# Minibinder substitutions against a PpiC domain

The target was a PpiC domain-containing protein from Eubacteriales.

Target sequence: MGKTLEGVKPVTEEEISTYYEENKDRFTKGESVNASHILVDSEEKAKELLEQIQNGEISFEDAARANSSCPSKDNGGNLGEFTRGQMVPEFDQAAFAMNAGEVSGPVKTQFGYHLIKLIEKNEAKVYALDEIKEQIQDMVMKDKQQKAYQSKLNQLKIMYPVDKF

Starting binder: SKKKSLSKKNKKLLKKIWKFMQKIANRILKKLKKIKGVSKKIIRKIASLLMRKMFMIYAYLSRILQ

The two are predicted to dock like this:
């Protein structure tokens, strides 16, 4: 796969190690949460549902299916896993302040009012080189191929100048 | 950097875009539920994915329009 252009040599161990150290922030998984939510139009409705959930009258997931205005209601309100900054600020701030198993009170966003159930909280992790060596090798090879491709294009531009737009 | 607010016009536009995305997502899910052989597990995964993508798109557009 990575030998389509002349002069592209195999990735070396030194290239992999150098790429890892120079780009280490790219191999850091920030903290993440798995959360579910219910979105309704009013704070009163959100408080009503929260009371029913806390009293055991309805599960969080069934409340989401019956009441949420969001597509995630088909999965009991589950959003899956996300990291900081992927959601709108108010939602993000609330979810990352919660503990696993907790259900929030009403959280106001520009969409309306959310109830949040935190399923799982994952701490930040720095991936070790040996865990991601293969991915780095692919990234380095793609960079080498792209540079070789761009160099070839530049040679062609010198021989056949492109007219100005 | 200091947080900016959206103009009244842009807030209204974002609300329309959000509702449009909801309609599309719900339509996709409704069609998927009618396809023979598509499991409930797959439908649930797609519903979660669509909602996450809608939030991400909205957050991005909101930042651009500020």

Every structure and every effect on binding described here came from computation, not experiment.

## The binder's helices

Applied to the starting binder, F55S and Y58S were predicted to disfavor binding. Both replaced aromatic rings on helix 2 with small polar groups. Neither parent nor candidate settled reliably onto the target, so contacts could not explain the result.

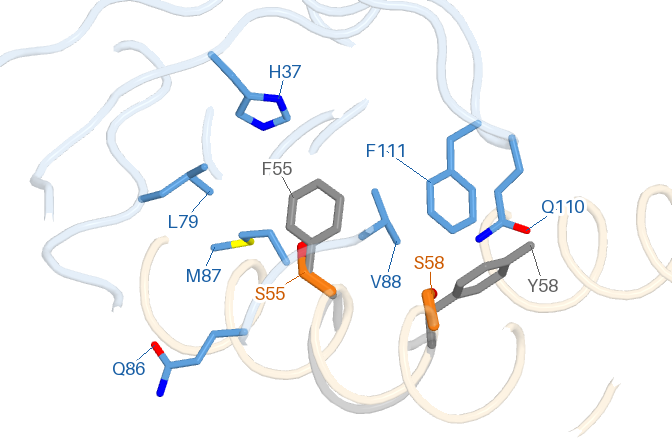
F55S and Y58S with target H37, V88 and F111, showing old side chains in gray, new ones in orange and target residues in blue. Each close-up shows one of several predicted models, with close polar atoms joined by dashes; the discussion ignores those that don't recur across predictions.

Let's talk about S48A and R52K, also on helix 2. They hurt predicted binding. One removed a hydroxyl and the other kept a positive charge with fewer hydrogen-bond donors, but the binder's placement remained uncertain.

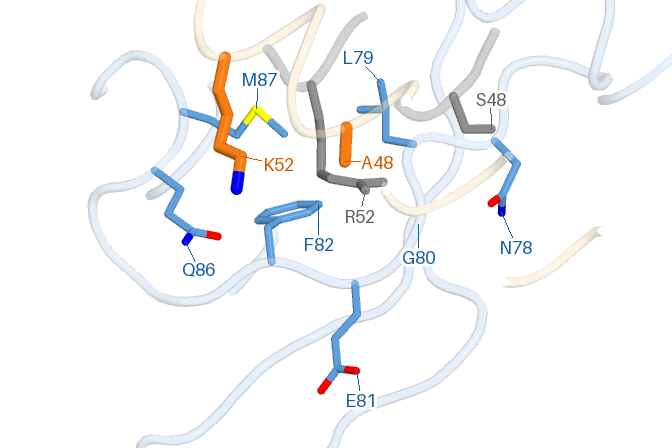
S48A and R52K with target N78, L79 and M87.

The binder was altered by A25V on helix 1 and F55V on helix 2. Its modelled grip was thereby loosened. Valine suits helices less well than either original residue, though without a dependable structure any cause was a guess.

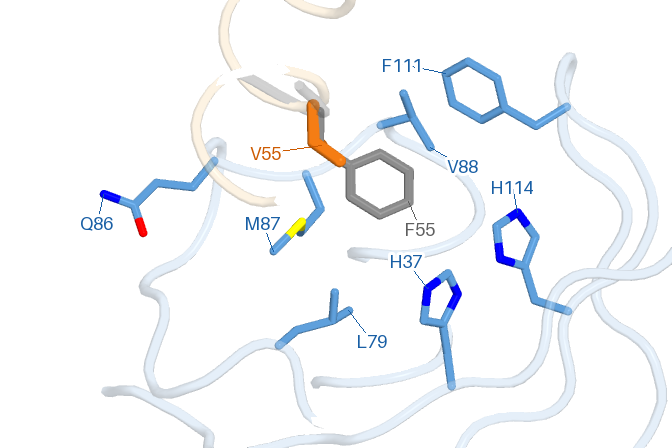
F55V with target H37, L79, M87 and F111.

Applied to the still unchanged parent, R44G and A59R favored predicted binding. A well-defined complex now appeared. On helix 2, the backbone of G44 hydrogen-bonded to target N75. R59 lay against target G85 and P89, hydrogen-bonded to the backbone of G85 and M87, and formed a salt bridge with D92.

Arginine can reach backbone oxygens that alanine cannot, while glycine may have made room for a close approach. Either could have mattered, and both were carried forward.

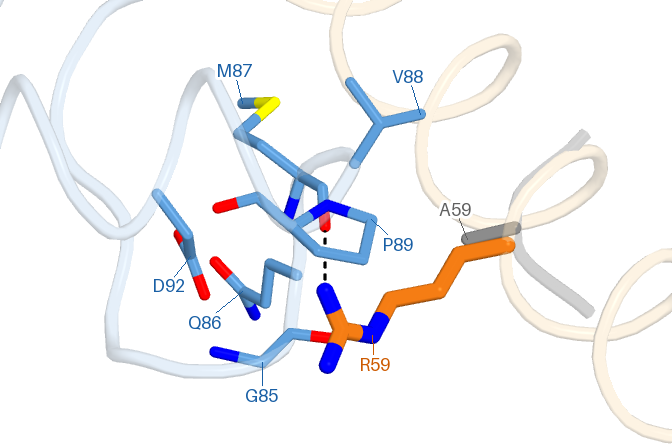
A59R with target G85, M87, P89 and D92.

## Around target P71 and Q86

Now consider Q22R and S48P. They hurt binding in the model, and the defined complex was lost. In the parent, Q22 on helix 1 had hydrogen-bonded to the backbone of target S69. S48 had hydrogen-bonded to target N75 and the N78 backbone while resting on L79. Proline lacks that hydroxyl and disrupts helices, making it a plausible culprit, but the arginine could also have contributed.

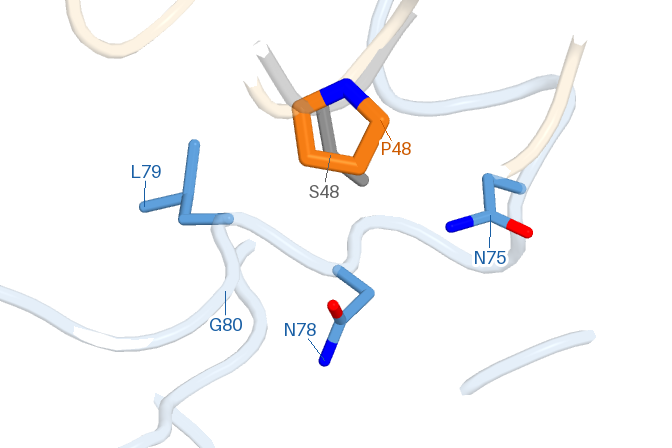
S48P with target N75, N78 and L79.

The binder was next altered by Q22A alone, which loosened its predicted grip. The hydrogen bond to target S69 vanished, and alanine only grazed P71. Binder M54 gained contact with P71, while R59 lost its salt bridge to target D92. In this parent, the methyl group apparently offered too little in exchange for glutamine.

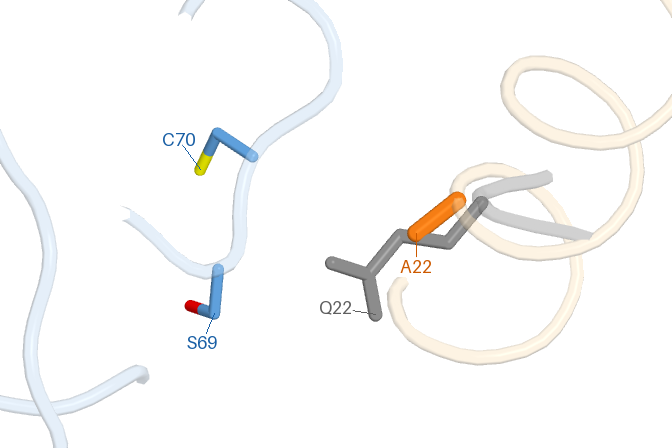
Q22A with target S69 and C70.

Applied to the parent, M56F was computed to be binding-neutral. Both side chains merely brushed target Q86 from helix 2, so the ring seemed to have little to hold. Binder R59 traded contacts with target P89 and D92 for Q86, and F55 lost target H37. The parent stayed.

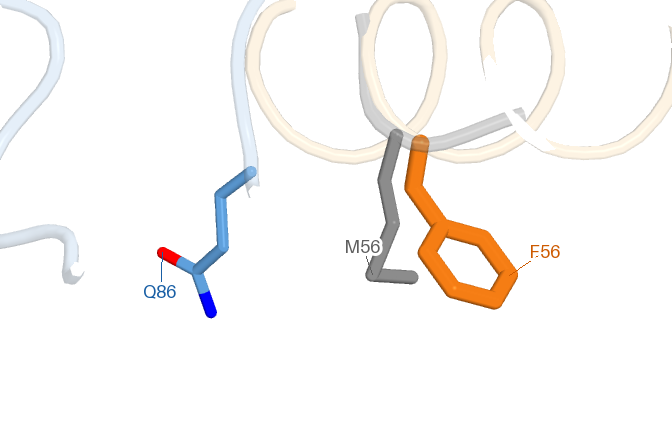
M56F with target Q86.

Let's turn to M51S. It greatly helped predicted binding. Methionine had stretched from helix 2 across target C70, P71, S72 and L79. Serine touched only S72 and hydrogen-bonded to its backbone. Binder M54 picked up target P71, while binder L29 lost P71 and F55 lost V88.

Why might fewer contacts be preferable? Methionine may have crowded this spot, with a smaller residue letting the helix sit more comfortably. This candidate became the parent.

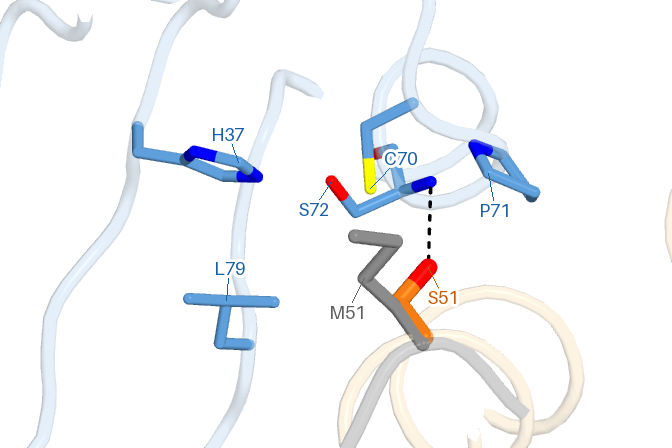
M51S with target C70, P71, S72 and L79.

## Along helix 2

The binder was altered by K45R and M56A, leaving its modelled grip about as it was. Arginine, like lysine, scarcely reached target N75, and alanine gave up most of the contact with Q86. Binder L29 regained target P71, while R59 lost its hydrogen bond to M87 and its salt bridge to D92. Both substituted positions looked peripheral, and neither change was kept.

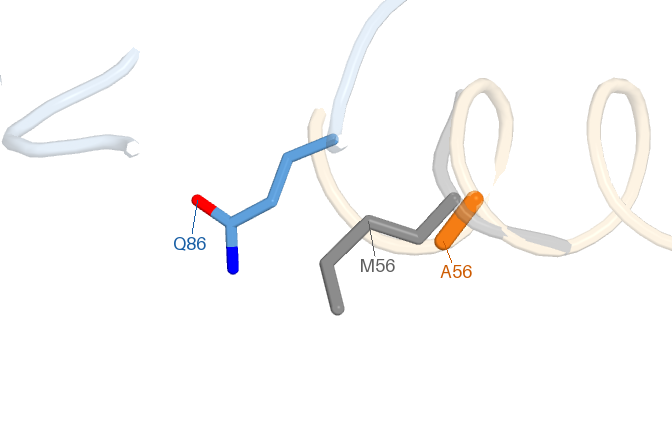
M56A with target Q86.

Applied to the same parent, K45L was predicted to be neutral and was left behind. Leucine skimmed target N75 just as lysine had, suggesting that the charge here contributed little.

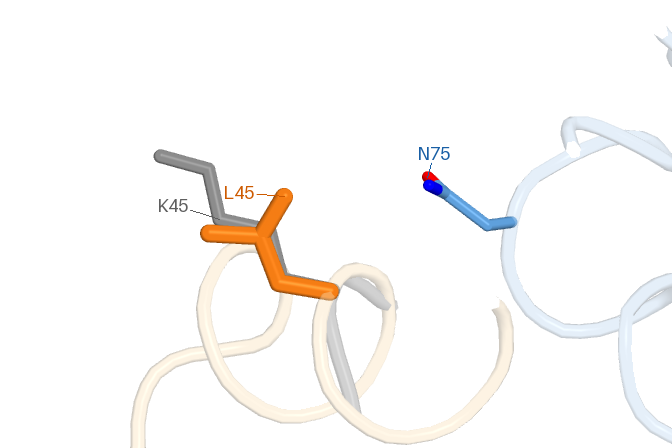
K45L with target N75.

Let's talk about S51A. It made no appreciable difference to predicted binding. Alanine still sat against target S72 but could not form serine's hydrogen bond, and binder L29 gained contact with P71. The earlier benefit of M51S therefore probably came from smaller size more than from the hydroxyl. The parent kept its serine.

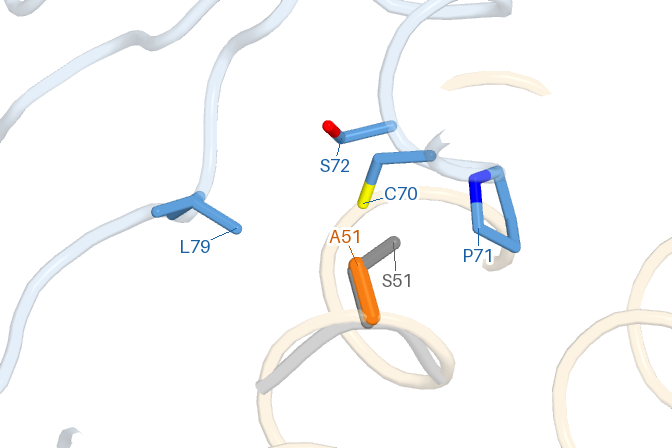
S51A with target P71, S72 and L79.

## Helix 1 and the hydrophobic contacts

The binder was altered by Q22A and N26D, both on helix 1. Its predicted grip was thereby tightened. A22 gave up the hydrogen bond to target S69 but nestled against P71. Where N26 had hardly met P71, D26 formed a salt bridge with target K73. Binder W18, L29 and F55 gained contacts with target L39, D74 and L79, respectively, while M56 lost Q86 and R59 lost P89 and D92.

Since Q22A alone had been unfavorable, the new charge pair was an attractive explanation. But that earlier parent still carried M51, and N26D was never tried alone. Both substitutions went forward.

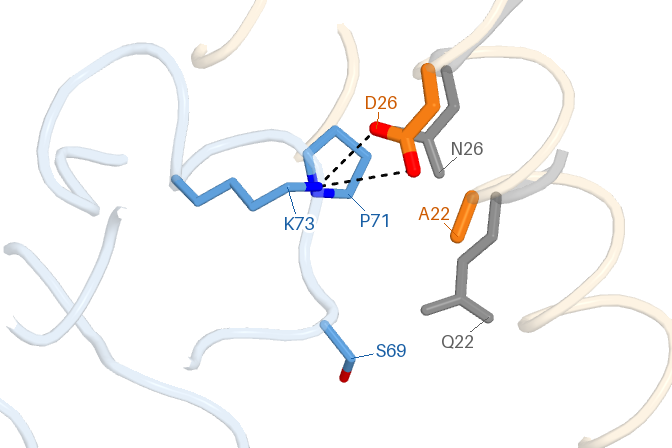
Q22A and N26D with target S69, P71 and K73.

Applied to this new parent, L6Y and Y58T were binding-neutral in the model. L6, in a binder loop, had just reached target Q110, and tyrosine there made no lasting contact. T58 retained target F111 but lost the tyrosine's contact with V88 and hydrogen bond to Q110. Among other shifts, binder L14 met target Q110 and F55 exchanged F111 for F91, perhaps compensating. Neither substitution was kept.

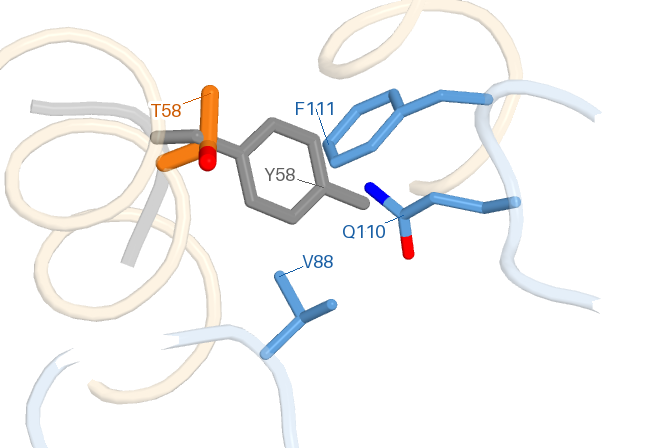
Y58T with target V88, Q110 and F111.

Take W18M and A25F next, both on helix 1. They hurt predicted binding. Tryptophan had spanned target L39 and F111, whereas methionine reached only F111. F25 touched target P71 as alanine had, and binder D26 now lay near the like-charged target D74. Lost hydrophobic coverage, added bulk or repulsion could each have contributed, and the parent stood.

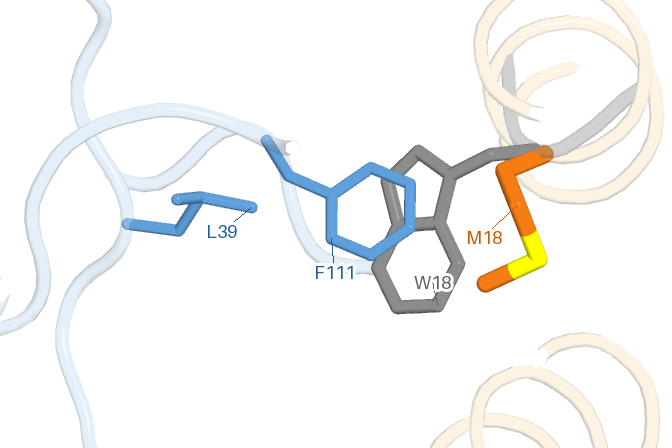
W18M with target L39 and F111.

The binder was altered by K45L and M54L, and its computed grip stayed about the same. Position 45 again only grazed target N75, and L54 rested on P71 as methionine had, consistent with their similar size and hydrophobicity. Binder K15 gained target Q110 and F111, and M56 gained Q86, while F55 lost L79 and V88 and R59 lost its packing on M87. The pair was not adopted.

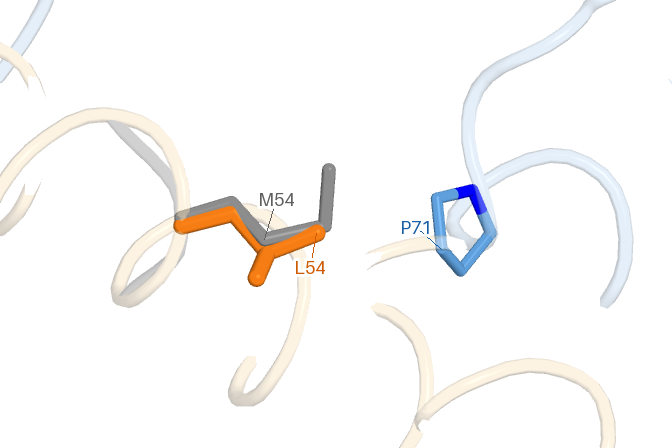
M54L with target P71.

Applied to the parent, D26V and M54W strongly disfavored predicted binding. Valine removed the salt bridge to target K73, tryptophan lost methionine's contact with P71, and neither found a stable partner. Binder L29 and A47 also came away from target D74. The missing charge, a ring too large for the site, or both may have unsettled this region.

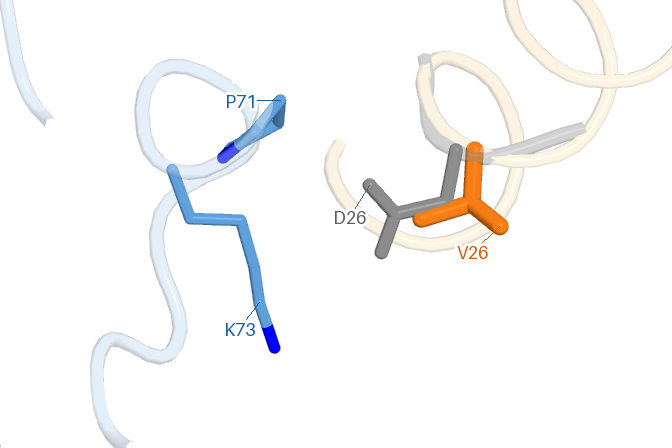
D26V with target P71 and K73.

## The assembled interface

The best design overall carried Q22A, N26D, R44G, M51S and A59R. It had a well-defined modelled interface and was predicted to bind far better than the start.

Final binder: SKKKSLSKKNKKLLKKIWKFMAKIADRILKKLKKIKGVSKKIIGKIASLLSRKMFMIYRYLSRILQ

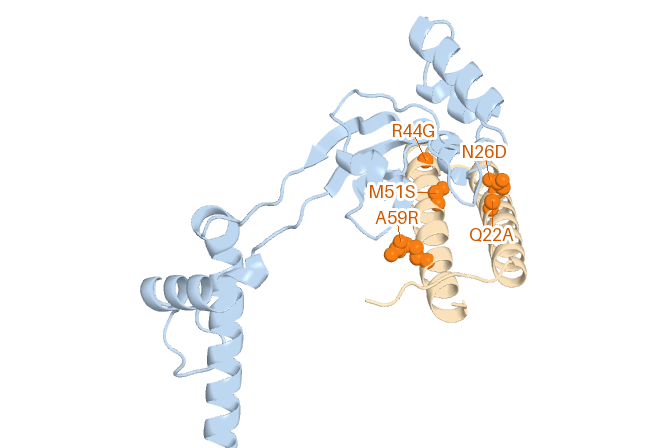
The whole final complex, with the target in pale blue, the binder in pale orange and side chains that differ from the start as orange spheres.

The predictions favored a close fit along target P71 to N75. The clearest lesson was a small residue, serine or alanine, at binder position 51 facing target S72. Binder A22, A25 and M54 surrounded P71, with leucine also tolerated at 54. Opposite charges paired binder D26 with target K73 and binder K33 with target D74, while binder G44 and S48 hydrogen-bonded to N75.

Larger side chains covered the target's hydrophobic surface in the favored model. Binder W18 lay on L39 and F111, and F55 on H37, L79, M87, V88 and F111. Binder R52 and R59 supplied hydrogen bonds to the target backbone at L79 and at G85 and M87, respectively. The salt bridge to target D92 appeared dispensable, and binder positions 45, 56 and, in the later parent, 58 tolerated change.

The predictions argued against methionine's bulk at binder position 51. More tentatively, because these changes came in pairs, they also argued against large rings at 25 or 54, proline at 48, removing the acid at 26, and giving up the aromatics at 18 or 55.